# Designing an antibody Fv against an ArnR1-like winged helix-turn-helix protein

The target is an ArnR1-like winged helix-turn-helix domain-containing protein from Candidatus Marsarchaeota.

Target (residues named without a prefix): MRDSVLSKLLTTHTTKRYRRSLLEIRMSILQAVYEGAELPTQIMFKANLSWNALQEHLSYLMYLGLVDEKNVRGHKRYTITERALRVLAVYDDLTREILGVDEKNRLL

Starting Fv (heavy chain H: and light chain L:, each numbered sequentially): VH: EVQLVESGGGLVQPGGSLRLSCAASGYSISSNWIHWVRQAPGKGLEWIGGIDPSDGDTIFSPKFKGRFTISADTSKNTAYLQMNSLRAEDTAVYYCARDTVIKPFAYWGQGTLVTVSS VL: DIQMTQSPSSLSASVGDRVTITCRASSSVSRLFLHWYQQKPGKAPKLLIYSSDRLQSGVPSRFSGSRSGTDFTLTISSLQPEDFATYYCQQSKSGYTFGQGTKVEIK

Co-folded model of the target and the binder:
Amino acid sequence: MRDSVLSKLLTTHTTKRYRRSLLEIRMSILQAVYEGAELPTQIMFKANLSWNALQEHLSYLMYLGLVDEKNVRGHKRYTITERALRVLAVYDDLTREILGVDEKNRLL
Amino acid sequence: EVQLVESGGGLVQPGGSLRLSCAASGYSISSNWIHWVRQAPGKGLEWIGGIDPSDGDTIFSPKFKGRFTISADTSKNTAYLQMNSLRAEDTAVYYCARDTVIKPFAYWGQGTLVTVSS
Amino acid sequence: DIQMTQSPSSLSASVGDRVTITCRASSSVSRLFLHWYQQKPGKAPKLLIYSSDRLQSGVPSRFSGSRSGTDFTLTISSLQPEDFATYYCQQSKSGYTFGQGTKVEIK
Repeated sequence: MRDSVLSKLLTTHTTKRYRRSLLEIRMSILQAVYEGAELPTQIMFKANLSWNALQEHLSYLMYLGLVDEKNVRGHKRYTITERALRVLAVYDDLTREILGVDEKNRLL
Repeated sequence: EVQLVESGGGLVQPGGSLRLSCAASGYSISSNWIHWVRQAPGKGLEWIGGIDPSDGDTIFSPKFKGRFTISADTSKNTAYLQMNSLRAEDTAVYYCARDTVIKPFAYWGQGTLVTVSS
Repeated sequence: DIQMTQSPSSLSASVGDRVTITCRASSSVSRLFLHWYQQKPGKAPKLLIYSSDRLQSGVPSRFSGSRSGTDFTLTISSLQPEDFATYYCQQSKSGYTFGQGTKVEIK
């Protein structure tokens, strides 16, 4: 367990709560959809996002061509594109290089 | 229920042409790439190429580029494989498959047999 | 242009045996782009494992996949009579390339 004094000091000293970076948030959305979350509520739960935050990120991810939206029986559903799958593959390789190789212990 | 059904196979003489059809039901073909894969008797699987029916973009295995063409008609929910100047080595079962991005070739048709023989 | 080499090309095993099939890529392939198919005689192939280690719906848990470097492995932990089939790996990183197949015969 890594519970460093430095990590605690940074959190307390800055008076700001540490937040996931924009990259981390958007990758967690892509990962959630890759893992089978199709509905906004499922994505919110897996990616730990509010409704408003999710909608903002989904709009931009759709603009980037990373996520597609469909209406299925009155509900919006989301799928990742092939471009997003390639982004996920690069991110997975990067993460394994920097943070270690074990999906069970991923920091993201 | 998603289904893919190939048709148009049969006996053809060397030098002949044949157009295979892949009729999709249970979804719109514009949603995903459709690919063609063949298998000669007693041999392995060989990817031919694919099409994105939404914009007509195609990709081909280098072996088949220029020999075969792939097209789609979204109004008929059908993809096509046009084979020209057929040779005996083109004898195979031809499958179409739906690429769902995360799961390549998650859905396959039953295949259609093409026999090239004089 | 990525070539996939499977080994062995065929094997015979008894019901209950652990079976391992290896697929090696000629260049680096992310674990997300390697997939396994099962094909029984006279039938279309069926997706078995996608993204190296994720089981397709309805696939028994005795099937598993893993990656080590450029080597990908399909394992059947306890071979059953219905597992008589030919198994293919496939890369989807650059085009689609199948391995040559591994025929599994049950004694």

All structures and binding outcomes here are computed estimates, and none has been measured.

## The light-chain loops and CDR-H3

What does L:L32S do in CDR-L1?

Prediction: A large loss. L:Leu32 rests against the target's helical Leu88 and Ala89, and with serine the model finds no reliable pose. Serine is probably too small and polar to cover this hydrophobic patch.

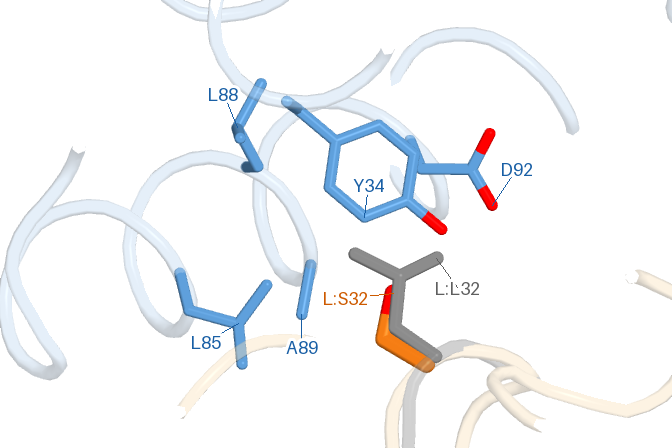
L:L32S overlaid on the earlier pose near Leu88 and Ala89, with the old side chain gray, the new one orange and target residues blue. These views use one predicted model apiece and draw its polar contacts as dashes; the text counts only contacts that most of the models share.

Does L:S92T, which adds a methyl group in CDR-L3, matter?

Prediction: The modelled interaction is essentially unchanged, and the starting design remains the incumbent. Either side chain only grazes Arg86. Elsewhere, H:Val101 loses contact with Leu85 at no evident cost.

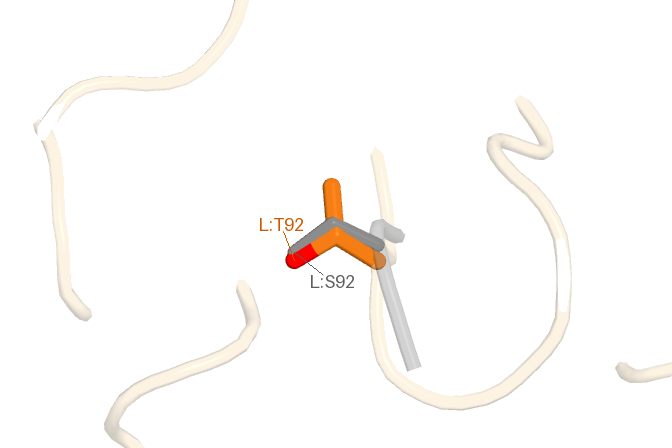
L:S92T, with no target residue near enough to draw.

How does H:V101L fare in CDR-H3?

Prediction: A gain, making this variant the incumbent. Leucine keeps valine's contacts with Glu82 and Leu85 and also reaches Thr81 in a target loop, while L:Arg31 gains packing against Asp92. The longer side chain seems to cover this surface better.

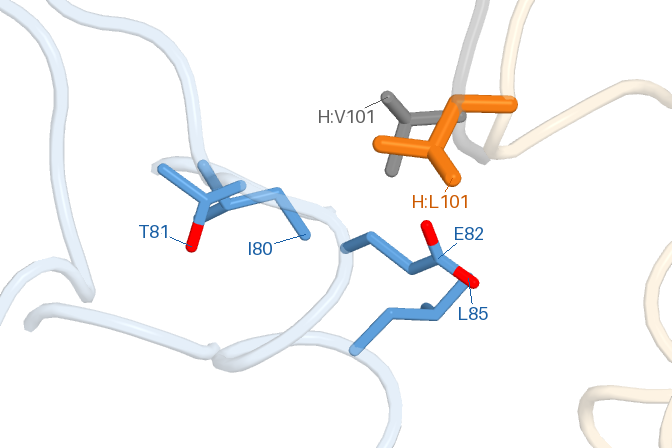
H:V101L beside the target's Thr81, Glu82 and Leu85.

What follows from L:R31K, an exchange of positive side chains in CDR-L1?

Prediction: The modelled interaction gets weaker. Lysine retains both the packing and the salt bridge with Asp92, so the local contacts do not explain this. Elsewhere, L:Leu32 gains contact with Leu85, but L:Arg54 loses its hydrogen bond to Tyr34, which may contribute.

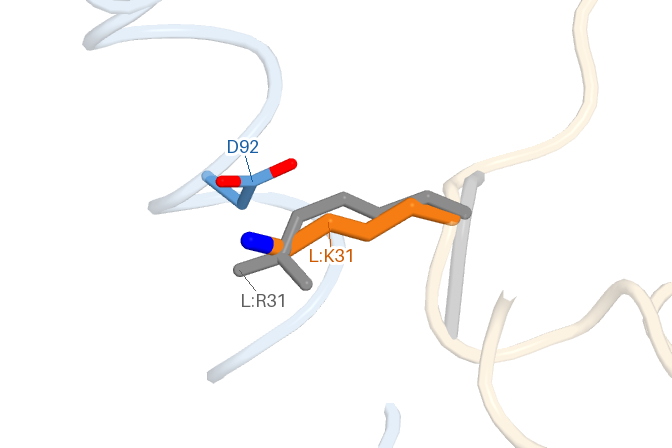
L:R31K beside the target's Asp92.

What is the effect of H:I102A in CDR-H3?

Prediction: The variant is much less likely to bind, by the model. H:Ile102 lies against Tyr34 on a helix and Ile80 on a strand, and alanine yields no dependable pose. A lone methyl group probably cannot span the two.

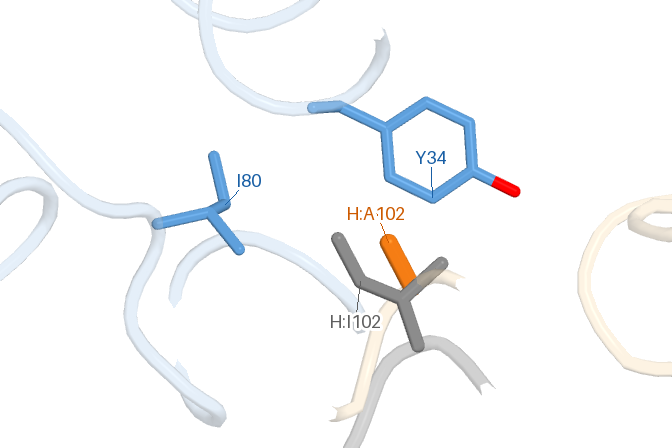
H:I102A with the target's Tyr34 and Ile80.

What happens when H:I102V + L:L32W shrinks one side chain and enlarges another?

Prediction: The pair is computed to be strongly unfavorable. H:Val102 keeps Tyr34 but loses Ile80. L:Trp32 retains leucine's contacts with Tyr34, Leu88 and Ala89 and adds packing and a hydrogen bond with Asp92, which L:Arg31 no longer packs against. The lost Ile80 contact or tryptophan's bulk could be responsible.

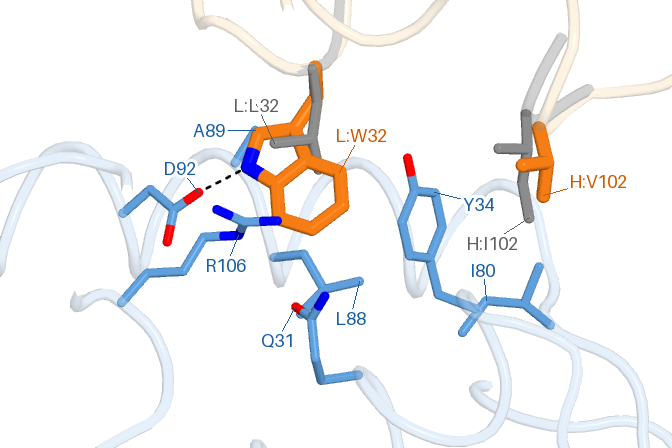
H:I102V + L:L32W among the target's Tyr34, Ile80, Leu88, Ala89 and Asp92.

How does the interface respond to L:F33K in CDR-L1?

Prediction: A large loss. L:Phe33 covers Leu85, Arg86 and Ala89, whereas the lysine variant cannot be placed with confidence. A positive charge probably suits neither the nonpolar surface nor the neighboring arginine.

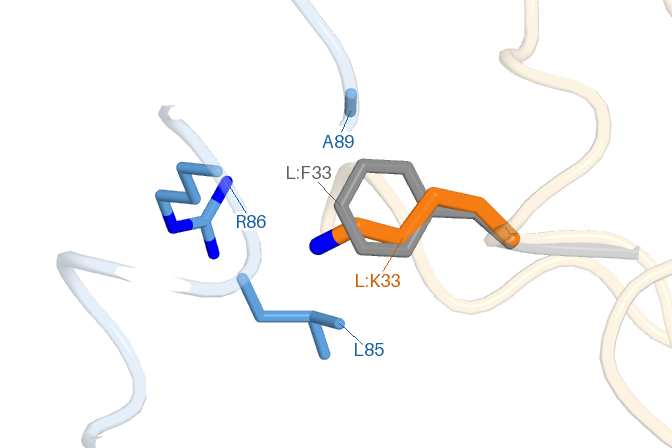
L:F33K overlaid on the earlier pose near the target's Leu85, Arg86 and Ala89.

What comes of H:L101V + L:R31F?

Prediction: The modelled interaction gets much weaker, and no trustworthy pose emerges. The pair removes the leucine that reaches Thr81 and the charge that pairs with Asp92. Both may matter, but their shares are unknown.

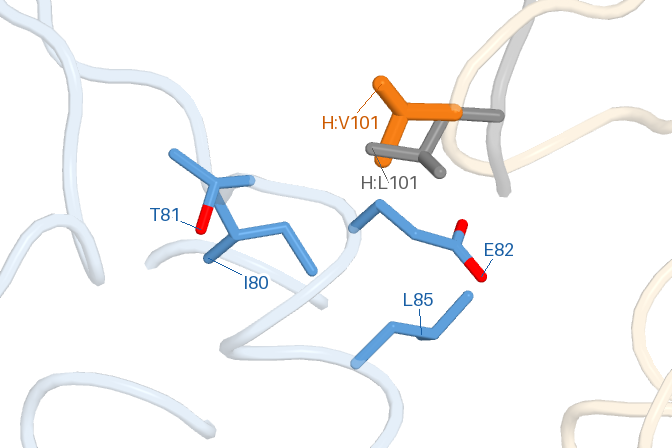
H:L101V, one replacement of the pair, near the target's Thr81, Glu82 and Leu85.

And what of H:L101S + L:F33I?

Prediction: Binding is far less likely, by the model, which settles on no convincing pose. Both original side chains touch Leu85. A small polar group and a branched chain in place of a flat ring may leave that area poorly covered, though neither replacement is tested alone.

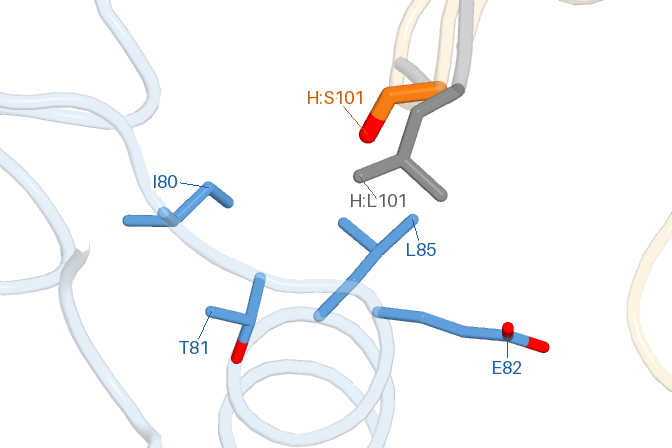
H:L101S overlaid on the earlier pose near the target's Thr81, Glu82 and Leu85.

## Along the helix from Glu82 to Asp93

What does L:S30N bring to CDR-L1?

Prediction: The modelled interaction gets stronger, and L:S30N joins H:V101L in the incumbent. Serine only touches Ala89. Asparagine keeps that contact, packs against Asp93, and hydrogen-bonds to Asp92, Asp93 and the Ala89 backbone. Its longer reach and amide group appear well matched to this acidic stretch.

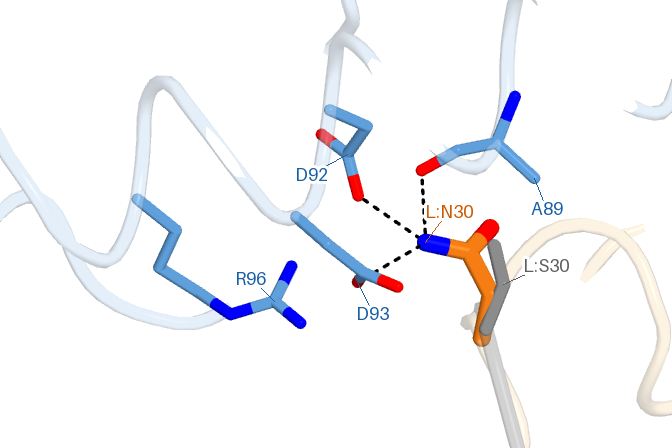
L:S30N beside the target's Ala89, Asp92 and Asp93.

How does an aromatic ring, H:L101F, perform in CDR-H3?

Prediction: It is computed to be unfavorable. Phenylalanine keeps Glu82 but loses Thr81 and Leu85, although H:Ile102 picks up the latter. Leucine's advantage therefore seems to depend on shape as well as size.

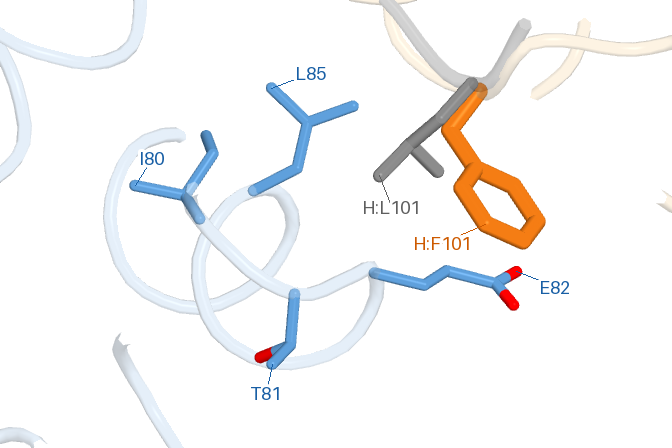
H:L101F with the target's Thr81, Glu82 and Leu85.

## Around Tyr34 and Ile80

What results from L:N30S + L:S51N, spanning CDR-L1 and CDR-L2?

Prediction: A large loss. L:Ser30 gives up asparagine's hydrogen bonds and touches only Ala89. L:Asn51 keeps serine's hydrogen bond to Tyr34 and adds packing there. Elsewhere, framework L:Arg67 gains a salt bridge to Asp93, and H:Leu101 loses Thr81. Undoing L:S30N probably contributes, but the effect of L:S51N is not isolated.

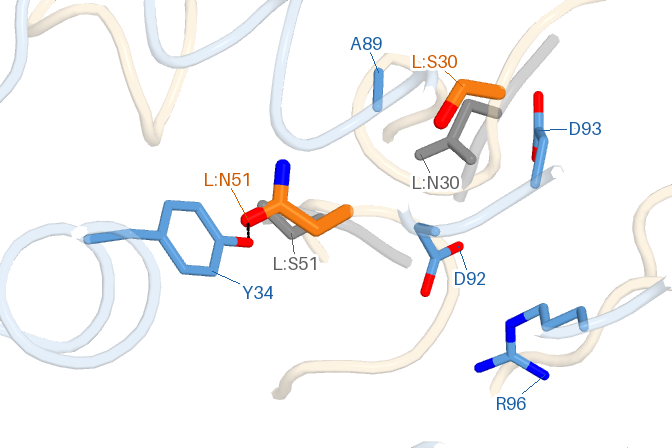
L:N30S + L:S51N with the target's Tyr34, Ala89, Asp92 and Asp93.

How does L:L32Y + L:R54K, in the same two loops, compare with the incumbent?

Prediction: The variant is more likely to bind, by the model, and both replacements are carried forward. L:Tyr32 keeps Tyr34, Leu88 and Ala89, adds Leu85 and Asp92, and hydrogen-bonds to Gln31. L:Lys54 still lies against Tyr34, without arginine's close approach to the positive Arg106. Broader packing, the new hydrogen bond or reduced repulsion could each help.

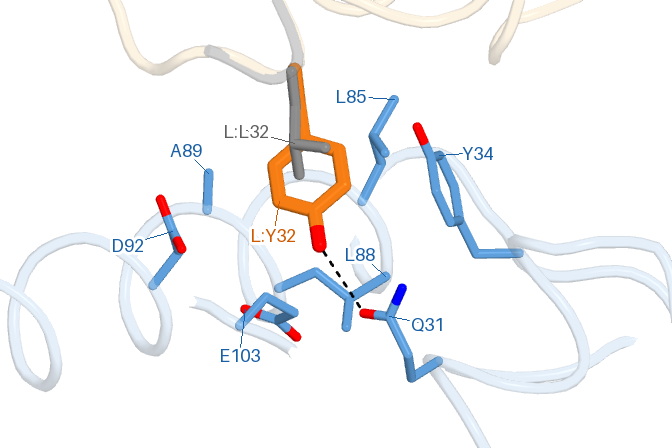
L:L32Y among the target's Gln31, Tyr34, Leu85, Leu88, Ala89 and Asp92.

What does H:I102A do in this new incumbent?

Prediction: The modelled interaction gets much weaker. Alanine touches Tyr34 but not Ile80. H:Leu101 takes up contact with Ile80, apparently without making up for the missing isoleucine.

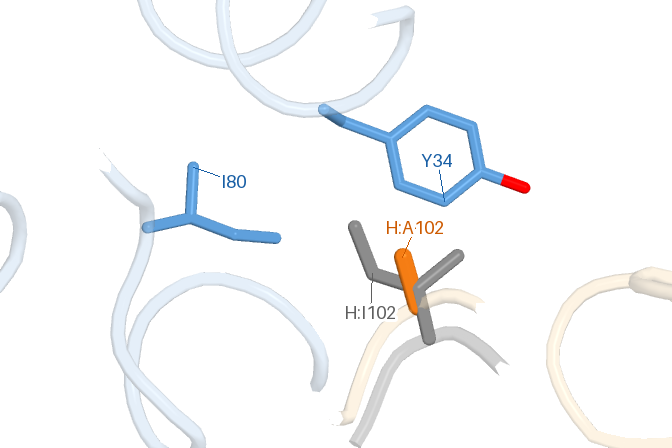
H:I102A beside the target's Tyr34 and Ile80.

What if both CDR-H3 positions change, as H:L101V + H:I102A?

Prediction: A loss, though a smaller one than with H:I102A alone. H:Ala102 again touches only Tyr34, while H:Val101 keeps Thr81, Glu82 and Leu85 and adds Ile80. Valine may fit better beside alanine, but the contacts do not show why, since leucine also reaches Ile80 in that setting.

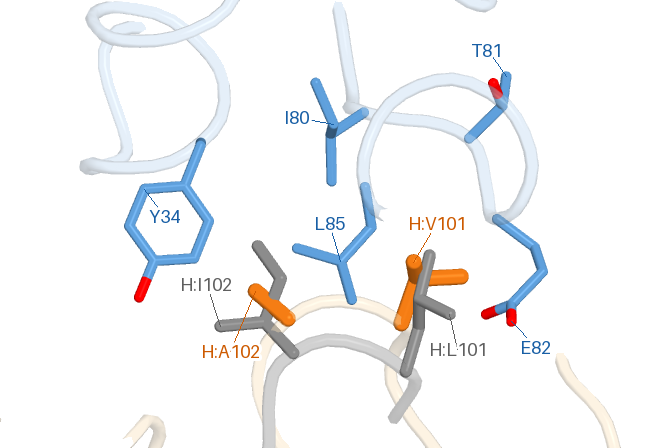
H:L101V + H:I102A with the target's Tyr34, Ile80, Thr81, Glu82 and Leu85.

Where does H:L101V + L:S51G leave the design?

Prediction: About level, so the incumbent stays. H:Val101 keeps only Glu82, and L:Gly51 loses the hydrogen bond to Tyr34, scarcely brushing it. A new salt bridge between L:Lys54 and Glu35 may offset these losses.

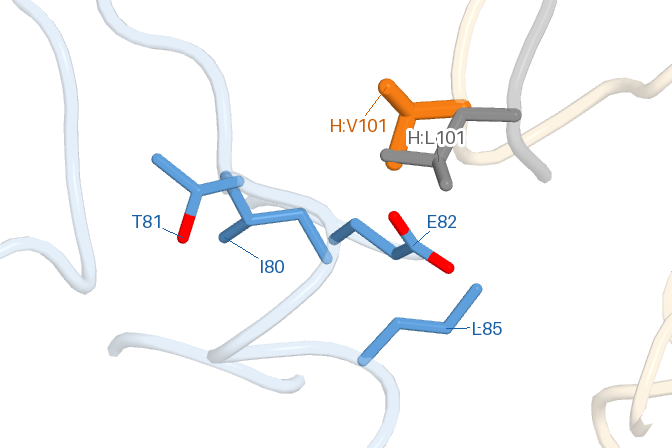
H:L101V near the target's Ile80, Thr81, Glu82 and Leu85.

## The whole interface

The best design carries H:V101L + L:S30N + L:L32Y + L:R54K. Its interface is confidently modelled, with a large predicted gain over the start.

Final Fv: VH: EVQLVESGGGLVQPGGSLRLSCAASGYSISSNWIHWVRQAPGKGLEWIGGIDPSDGDTIFSPKFKGRFTISADTSKNTAYLQMNSLRAEDTAVYYCARDTLIKPFAYWGQGTLVTVSS VL: DIQMTQSPSSLSASVGDRVTITCRASSSVNRYFLHWYQQKPGKAPKLLIYSSDKLQSGVPSRFSGSRSGTDFTLTISSLQPEDFATYYCQQSKSGYTFGQGTKVEIK

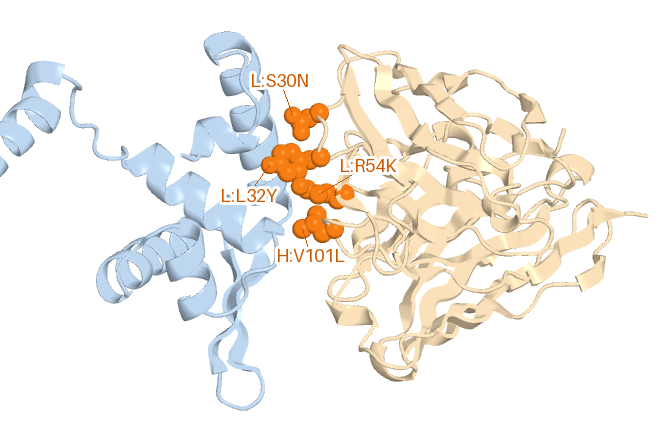
The final complex, with the target pale blue, the binder pale orange and side chains that differ from the start as orange spheres.

The predictions favor a hydrophobic core. In CDR-H3, that means H:Ile102 spanning Tyr34 and Ile80, and H:Leu101 against Thr81, Glu82 and Leu85, although valine at H:101 is tolerated in one combination. In CDR-L1, it means L:Phe33 over Leu85, Arg86 and Ala89, and a sizeable side chain at L:32 over Leu88 and Ala89, with tyrosine favored when paired with L:Lys54.

At the acidic edge, the model prefers polar partners: L:Asn30 hydrogen-bonding to Asp92 and Asp93, and arginine rather than lysine at L:31 for the salt bridge to Asp92.

The predictions argue against shortening H:Ile102, or placing serine at L:32, lysine at L:33 or phenylalanine at H:101. Tryptophan at L:32 remains doubtful, since it appears only alongside a shortened H:102.